The target is a PqqD family protein from a Candidatus Competibacteraceae bacterium, or possibly one domain of it. Its site comprises an exposed strand edge from Asn33 to Met37, a neighbouring surface bearing Ile16, Glu19, Leu21 and Val23, and a helical flank carrying Phe80, Asp83, Leu84, Ser86 and Ser87.

Target sequence: MNAVYKRQDRVVTREIAGEVLLVPIHGDVADMNYLFMLNPVSAHIWQRLDGATPVSAIVESVCETFEVDPTQAEQDTSAFLDDLLSSNLLTRVEP

Starting binder: SKKEMKELKEEFKEAAREFMKKFGFSVEDADFDFSLRARDNNITVIELPSPIKKFFLFLIDNGSKAELEKLVRILRRIVKVLREMEDDDDDDDD

In silico complex, binder last:
């Protein structure tokens, strides 16, 4: 997968008490009444959605950082990206 | 359990009211409903009423770390209970 994604600009990311939270600031990005909590793998992926790192490199990083086989890592990353897109937290960077 | 979830939600609301009062925010007793949904293992979606979310953002920008940490620790406990309820076949707790 060569796709590249970038976190939406209007989302505050904070690590608080060991939890990673995403807090949308404006209605352009997800419902303003929502906040999101990420598990450690998802937090790892989120931090790498920087508009430059392809998904394939992110999946490789997940495999290296966590004890997850490549097929599971790809499935988990894809599911998480779908969640972020459906919540308007992420945008695809066009080549 | 549903009882544990209700107790934790009330604990969050009481802590939030205490901190809102401390920082001079208006607190209404009506309808501090919030809901949580686990979409999958990766992400939990928490809907907070607008005044509570606005206060949470205020704490992030201006806040004492202690207040934020307390609220987030309660949210973590709520998420843990939520995920236990989703994974079990036992809904006999209530």
């Amino acid at each position: 997968m060569n796709a590249v994604y970038k976190r939406q600009d209007r989302v505050v990311t904070r690590e608080i008490a060991g939890e990673v939270l995403l807090v949308p600031i404006h209605g352009d990005v997800a419902d303003m009444n929502y906040l999101f909590m990420l598990n450690p793998v998802s937090a790892h992926i989120w931090q790498r959605l920087d508009g430059a790192t392809p998904v394939s490199a992110i999946v490789e990083s997940v495999c290296e950082t966590f004890e997850v086989d490549p097929t599971q890592a790809e499935q988990d990353t894809s599911a998480f990206l779908d969640d972020l897109l459906s919540s308007n937290l992420l945008t695809r960077v066009e080549p | 359990s549903k009882k544990e979830m209700k107790e934790l939600k009330e604990e969050f609301k009481e802590a939030a009211r205490e901190f809102m009062k401390k920082f001079g925010f208006s607190v209404e007793d009506a309808d501090f409903d919030f809901s949580l949904r686990a979409r999958d293992n990766n992400i939990t979606v928490i809907e907070l009423p607008s005044p509570i979310k606005k206060f949470f953002l205020f704490l992030i920008d201006n806040g004492s770390k202690a207040e934020l940490e307390k609220l987030v620790r309660i949210l973590r406990r709520i998420v843990k209970v939520l995920r236990e309820m989703e994974d079990d076949d036992d809904d006999d707790d209530d």

The 94-residue minibinder pairs its second strand with that edge and lays its second and third helices on the adjoining surface. All structures and changes in binding here are predicted, and none is measured. Each trial is compared with the baseline, the best design so far. Three-letter names denote target residues unless assigned to the binder.

Trial 1 changes threonine 44 to valine and lysine 53 to phenylalanine. The threonine pairs its backbone with Met37; the lysine, in the second helix, hydrogen-bonds to the backbones of Pro24, Met32 and Tyr34. The pair is predicted to improve binding and becomes the baseline. Valine keeps the pairing, while phenylalanine rests against Val23, Asn33 and Leu35. Covering nonpolar surface may outweigh the lost hydrogen bonds, though valine's preference for strands could also contribute.

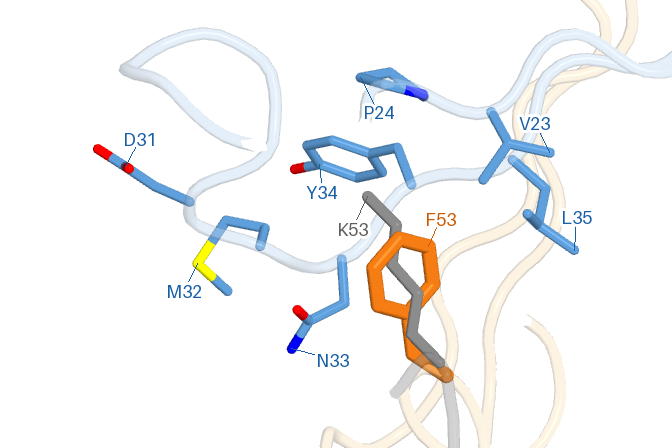
Lysine 53 to phenylalanine near Val23, Asn33 and Leu35, with old side chains gray, new ones orange and target residues blue. Dashes in these pictures mark polar contacts in a single prediction; only those that persist from model to model count as bonds in the text.

Trial 2 takes leucine 48 to arginine, phenylalanine 53 to methionine, arginine 76 to lysine and valine 79 to alanine. Positions 48 and 53 contact Asn33 and Leu35, 76 forms a salt bridge with Glu19, and 79 grazes Met37. This design is predicted to bind far worse. Lysine preserves the bridge, but arginine 48 loses both strand pairing and packing, methionine reaches only Met32, and alanine makes no lasting contact. Uncovering Leu35 is a plausible cause.

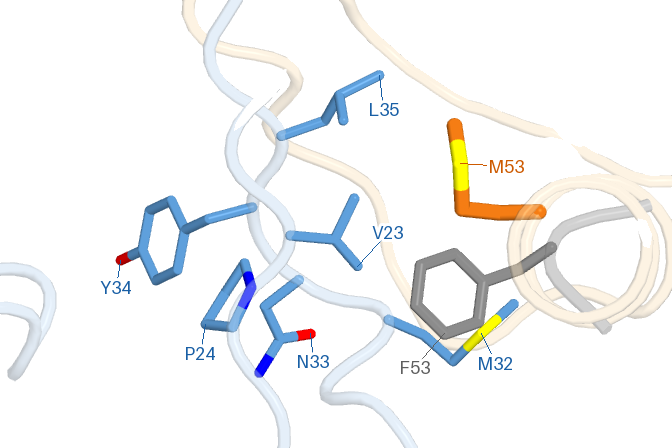
Phenylalanine 53 to methionine, with Val23, Met32 and Leu35.

Trial 3 converts aspartate 40 to asparagine, beside the like-charged Asp83, and leucine 68 to methionine, against Ile16. The combination is predicted to be harmless but no better, so the baseline stands. Asparagine hydrogen-bonds to Asp83 and methionine still meets Ile16, suggesting that the repulsion costs little.

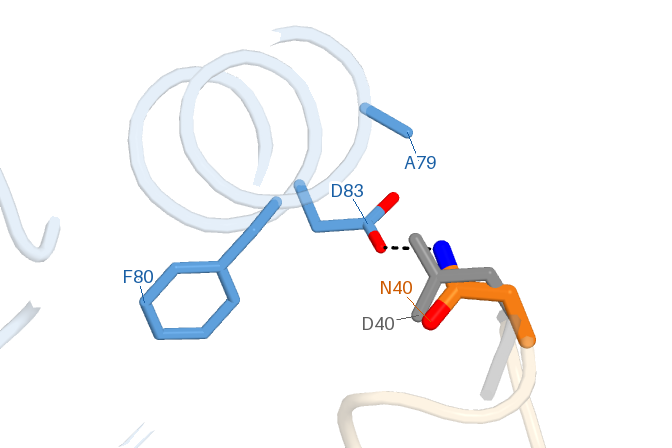
Aspartate 40 to asparagine, with Phe80 and Asp83.

In trial 4, two residues lying on Leu35 change: leucine 48 to phenylalanine and phenylalanine 56 to leucine. Predicted binding is about the same. Position 48 keeps its pairing and packing, while the smaller residue at 56 only brushes Leu35, so this patch seems to allow some reshuffling of nonpolar bulk.

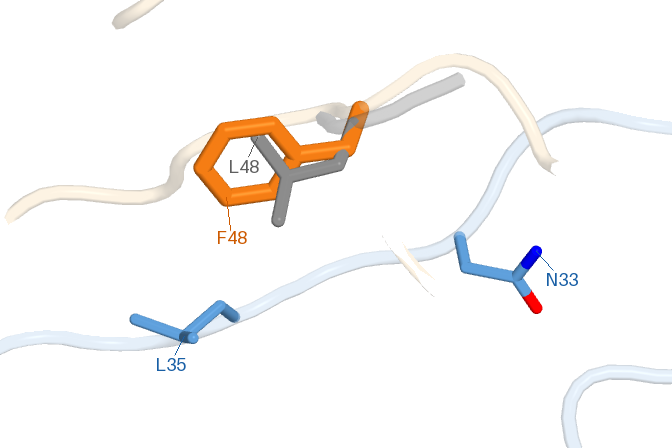
Leucine 48 to phenylalanine, with Asn33 and Leu35.

Trial 5 combines aspartate 40 to glycine, isoleucine 43 to leucine, leucine 48 to methionine and leucine 68 to lysine. The isoleucine sits among Phe36, Leu38, Phe80 and Asp83; the others adjoin Asp83, Leu35 and Ile16, respectively. The set is computed to be neutral. Leucine 43 trades Leu38 for Leu84, and methionine preserves the contacts at 48. Lysine largely releases Ile16, perhaps offset by a new salt bridge from the binder's Asp61 to Arg14.

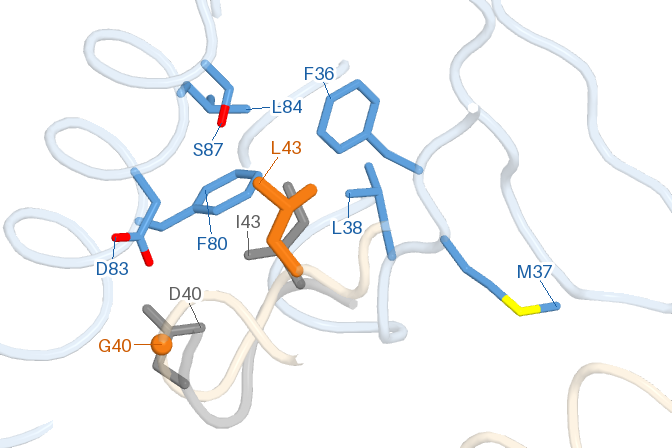
Isoleucine 43 to leucine and aspartate 40 to glycine, with Phe36, Asp83 and Leu84.

Trial 6 changes asparagine 41 to aspartate, at a backbone hydrogen bond with Asn39, and valine 45 to alanine, against Tyr34 and Phe36. Binding is predicted to hold steady. The bond survives and alanine touches Phe36 alone, so the Tyr34 contact here appears dispensable.

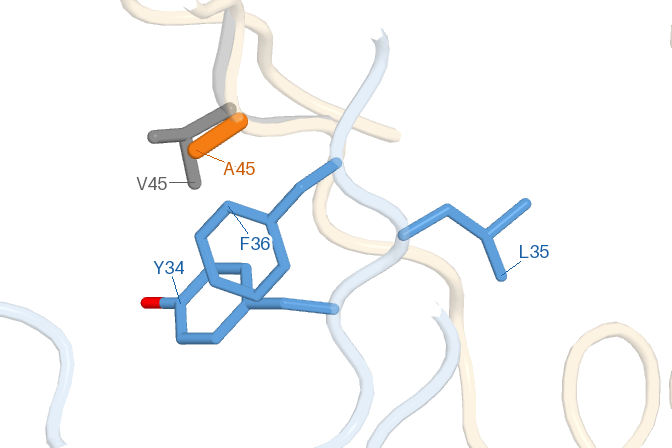
Valine 45 to alanine, with Tyr34 and Phe36.

Trial 7 alters the third helix: valine 72 to proline and arginine 73 to alanine. The valine nestles against Ile16, Glu19 and Leu21, whereas the arginine skims Ala17. Together they are predicted to impair binding severely. Proline retains only Ile16, alanine has no stable contact, and the binder's Leu75 leaves Met37. Lacking an amide hydrogen, proline probably distorts the helix.

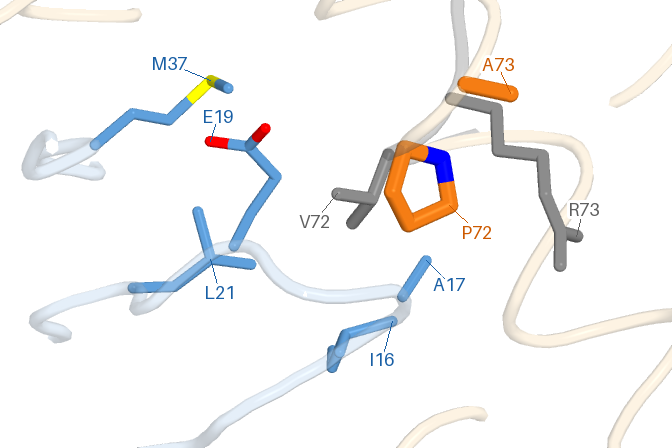
Valine 72 to proline and arginine 73 to alanine, with Ile16, Glu19 and Leu21.

Trial 8 pairs asparagine 42 to aspartate with valine 72 to leucine. The asparagine, in the loop preceding the second strand, shares a backbone bond with Asn39, hydrogen-bonds to Ser42 and touches Phe80; the valine occupies the Ile16 patch. The result is computed to be unfavorable. Aspartate keeps only a hydrogen bond to Asn39, without backbone pairing, and leucine loses Glu19. The loosened loop seems the likelier cause, though neither substitution is isolated.

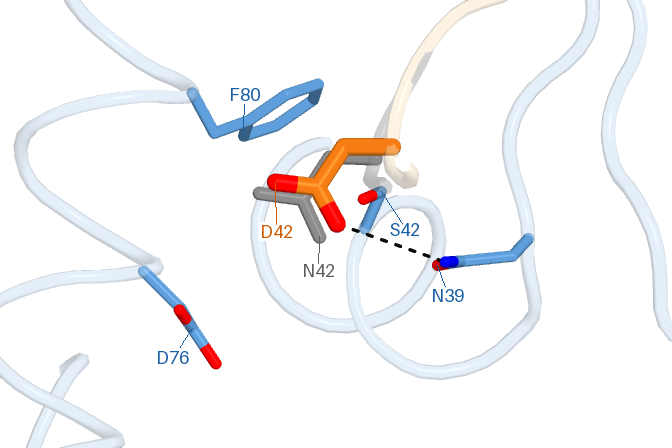
Asparagine 42 to aspartate, with Asn39, Ser42 and Phe80.

Trial 9 brings aspartate 40 to glutamine, isoleucine 43 to methionine, isoleucine 60 to asparagine and leucine 68 to tryptophan. The original residues face Asp83, the Phe36 pocket, Arg14 and Ile16, respectively. The design is predicted to bind worse. Glutamine grazes Ala79, methionine keeps the pocket contacts, and asparagine and tryptophan both meet Arg14. The third helix loses packing on Ala17, Leu21 and Met37, possibly displaced by the bulky tryptophan.

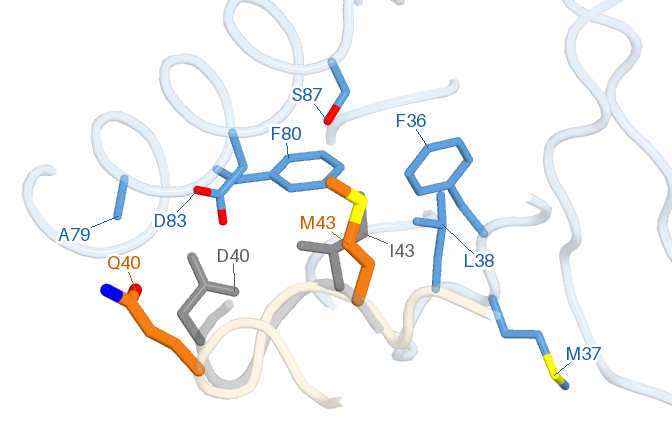
Isoleucine 43 to methionine and aspartate 40 to glutamine, with Phe36, Leu38, Phe80 and Asp83.

Trial 10 joins asparagine 42 to aspartate, at the Asn39 and Ser42 bonds, with arginine 76 to tryptophan, at the Glu19 salt bridge. This is predicted to be very harmful. Aspartate makes only glancing contacts, including one with the target's Asp76, where charge repulsion is plausible. Tryptophan spreads over Ile16, Glu19 and Met37 but cannot form the bridge, and may crowd its helix.

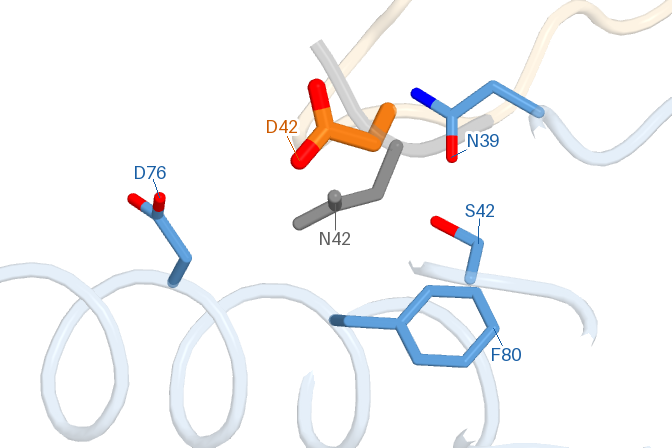
Asparagine 42 to aspartate, with the target's Asn39, Ser42 and Asp76.

Trial 11 changes aspartate 40 to glutamate, near Asp83, and phenylalanine 53 to tyrosine, over Val23, Asn33 and Leu35. Predicted binding barely moves. The like charge persists, and tyrosine keeps the ring's contacts while reaching His26 and hydrogen-bonding to the Pro24 backbone. The ring seems to matter more than the hydroxyl.

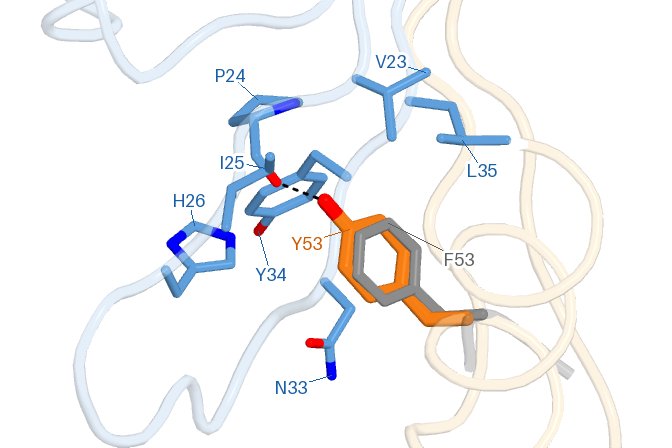
Phenylalanine 53 to tyrosine, with Val23, Pro24, His26 and Leu35.

Trial 12 takes asparagine 42 to leucine, leucine 48 to methionine, leucine 68 to lysine and arginine 76 to alanine, at contacts with Ser42, Leu35, Ile16 and Glu19, respectively. The changes are predicted to be harmless, without gain. Leucine keeps the loop's backbone bonds and lies against Val41 and Phe80, while 48 and 68 lose packing. Neither the asparagine side chain nor the Glu19 bridge looks essential, although the returning bridge from the binder's Asp61 to Arg14 may compensate.

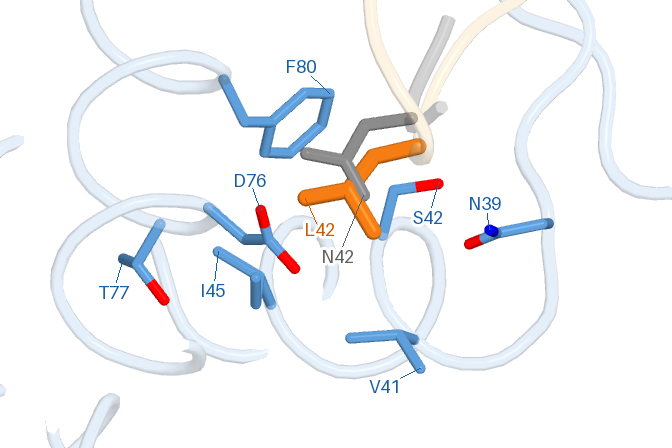
Asparagine 42 to leucine, with Asn39, Val41, Ser42 and Phe80.

Trial 13 changes asparagine 42 to glycine and isoleucine 43 to methionine, neighbours that both touch Phe80. The design is predicted to bind better and becomes the baseline. Glycine keeps the Asn39 pairing, and methionine lies against Phe36, Leu38 and Phe80. The binder's Asn41 now reaches Ser42, Phe80 and Asp83, and its Asp40 moves away from Asp83, though its Arg39 releases Ser86 and Ser87. Glycine's flexibility may let the loop settle, but the credit belongs to the pair.

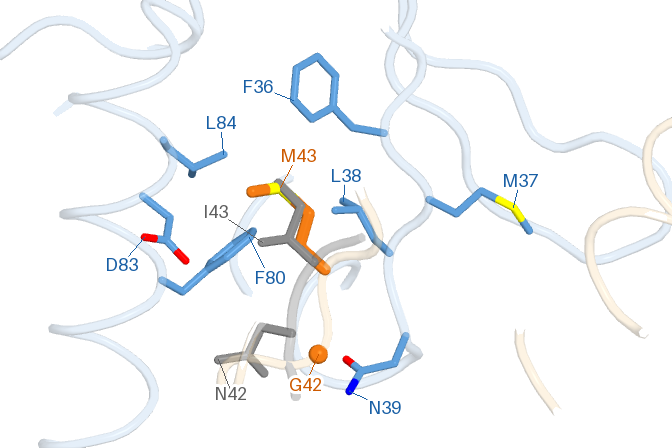
Isoleucine 43 to methionine and asparagine 42 to glycine, with Phe36, Leu38, Asn39 and Phe80.

Trial 14 makes four substitutions: leucine 8 to aspartate, arginine 39 to lysine, aspartate 40 to glycine and isoleucine 52 to leucine. Only the arginine touches the target, lightly, at Asp83. The set is computed to be favorable and is carried forward. Lysine lies along Asp83 and restores hydrogen bonds to Ser86 and Ser87, and the binder's Met43 reaches Leu84, while its Asn41 gives up its recent contacts. Glycine 40 may help lysine into place. Positions 8 and 52 remain off the interface, so contacts cannot explain any effect they have.

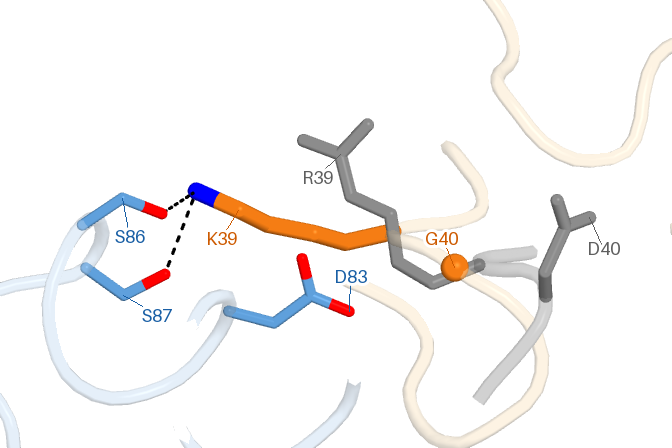
Arginine 39 to lysine and aspartate 40 to glycine, with Asp83, Ser86 and Ser87.

Trial 15 changes glutamate 47 to aspartate, leucine 48 to methionine, isoleucine 60 to leucine and leucine 68 to lysine. Glutamate touches Met32 and Tyr34, and the others touch Leu35, Arg14 and Ile16, respectively. The outcome is computed to be neutral. Aspartate retains only Tyr34 and methionine preserves the pairing. Leucine 60 takes up Ile16 as lysine withdraws, so the shifts may cancel.

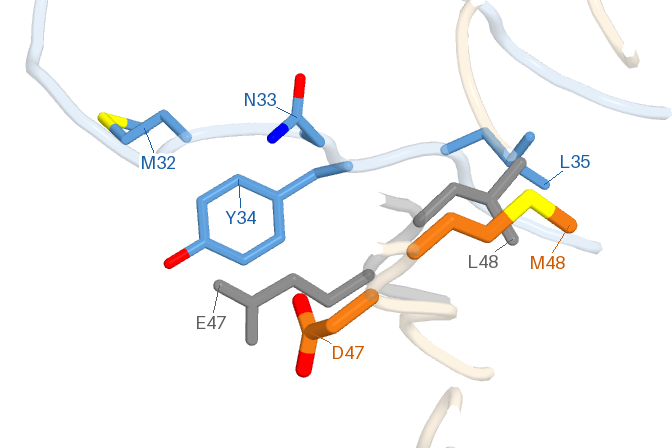
Leucine 48 to methionine and glutamate 47 to aspartate, with Met32, Tyr34 and Leu35.

Trial 16 combines valine 45 to tyrosine, serine 50 to asparagine, leucine 57 to isoleucine and glutamate 69 to phenylalanine. Valine rests on Tyr34 and Phe36, serine brushes Asn33, leucine meets Ile25 and glutamate meets Ala17. These are predicted to impair binding. Tyrosine finds no new partners and phenylalanine adds Ile16, but position 57 loosens and the binder's Lys39 loses both serines. The larger residue at 45 may crowd that region.

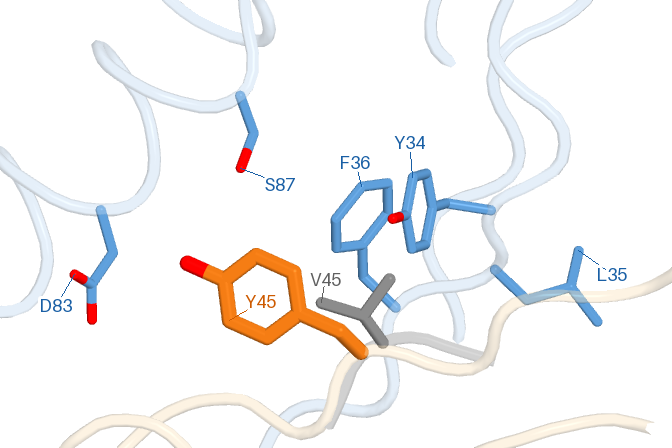
Valine 45 to tyrosine, with Tyr34, Phe36 and Ser87.

Trial 17 changes methionine 43 to serine and glutamate 47 to tyrosine. Methionine contacts Phe36, Leu38, Asp83 and Leu84, and glutamate contacts Met32 and Tyr34. The design is predicted to bind much worse. Serine reaches only Leu38 and Ser42, and tyrosine only Tyr34. The binder also loses its backbone pairing with Asn39 and its bonds to Ser86 and Ser87, suggesting that emptying the pocket unseats the whole loop.

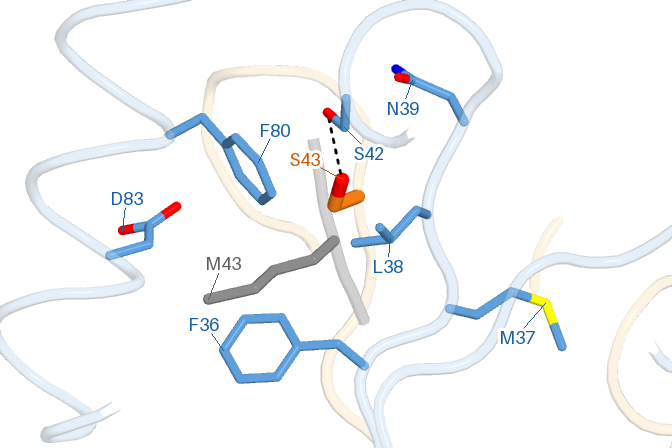
Methionine 43 to serine, with Phe36, Leu38 and Ser42.

Trial 18 takes glycine 42 to asparagine, valine 44 to threonine, leucine 48 to methionine and phenylalanine 53 to arginine. The first three pair with Asn39, Met37 and Asn33, and the ring covers Val23 and Leu35. The set is predicted to be harmful. The pairings persist, but arginine exchanges that nonpolar cover for hydrogen bonds to the Pro24 and Met32 backbones, much like the original lysine. This fits a preference for a ring, although the reversions at 42 and 44 may share the cost.

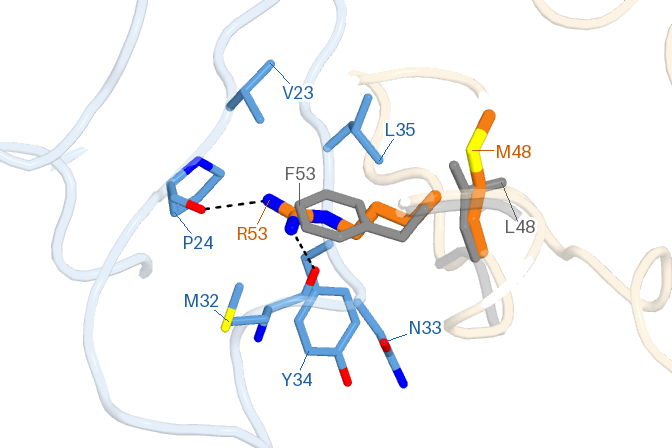
Phenylalanine 53 to arginine and leucine 48 to methionine, with Val23, Pro24, Met32 and Leu35.

The best design is that of trial 14, which also carries the substitutions from trials 1 and 13. It is predicted to bind far better than the start, with a confidently modelled interface.

Final binder: SKKEMKEDKEEFKEAAREFMKKFGFSVEDADFDFSLRAKGNGMVVIELPSPLFKFFLFLIDNGSKAELEKLVRILRRIVKVLREMEDDDDDDDD

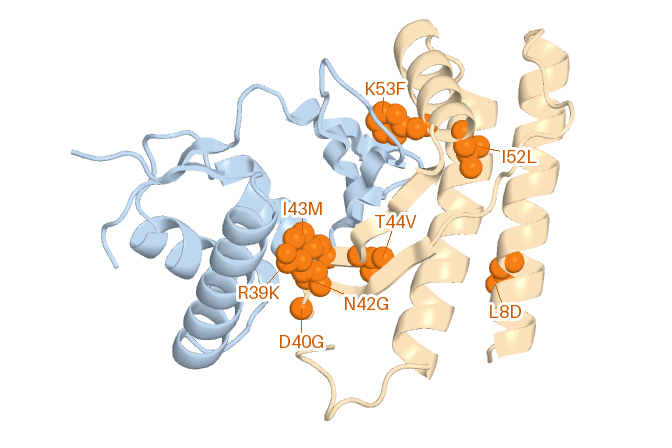
The final complex, with the target pale blue, the binder pale orange and side chains that differ from the start as orange spheres.

The predictions favor a binder whose positions 42, 44, 46 and 48 pair their backbones with Asn39, Met37, Leu35 and Asn33. Around this strand they favor a sizeable nonpolar residue at 43, an aromatic ring at 53, a nonpolar residue at 48, and compact ones at 45 and 72. Glycines at 40 and 42 suit the loop, with lysine 39 reaching Ser86 and Ser87. Positions 40 and 68 accept several chemistries, and added hydrogen bonds alone bring no reliable gain.

Although each was tried alongside other changes, the predictions argue against aspartate at 42, serine at 43, arginine at 48 or 53, proline at 72, and bulky aromatics at 45, 68 or 76.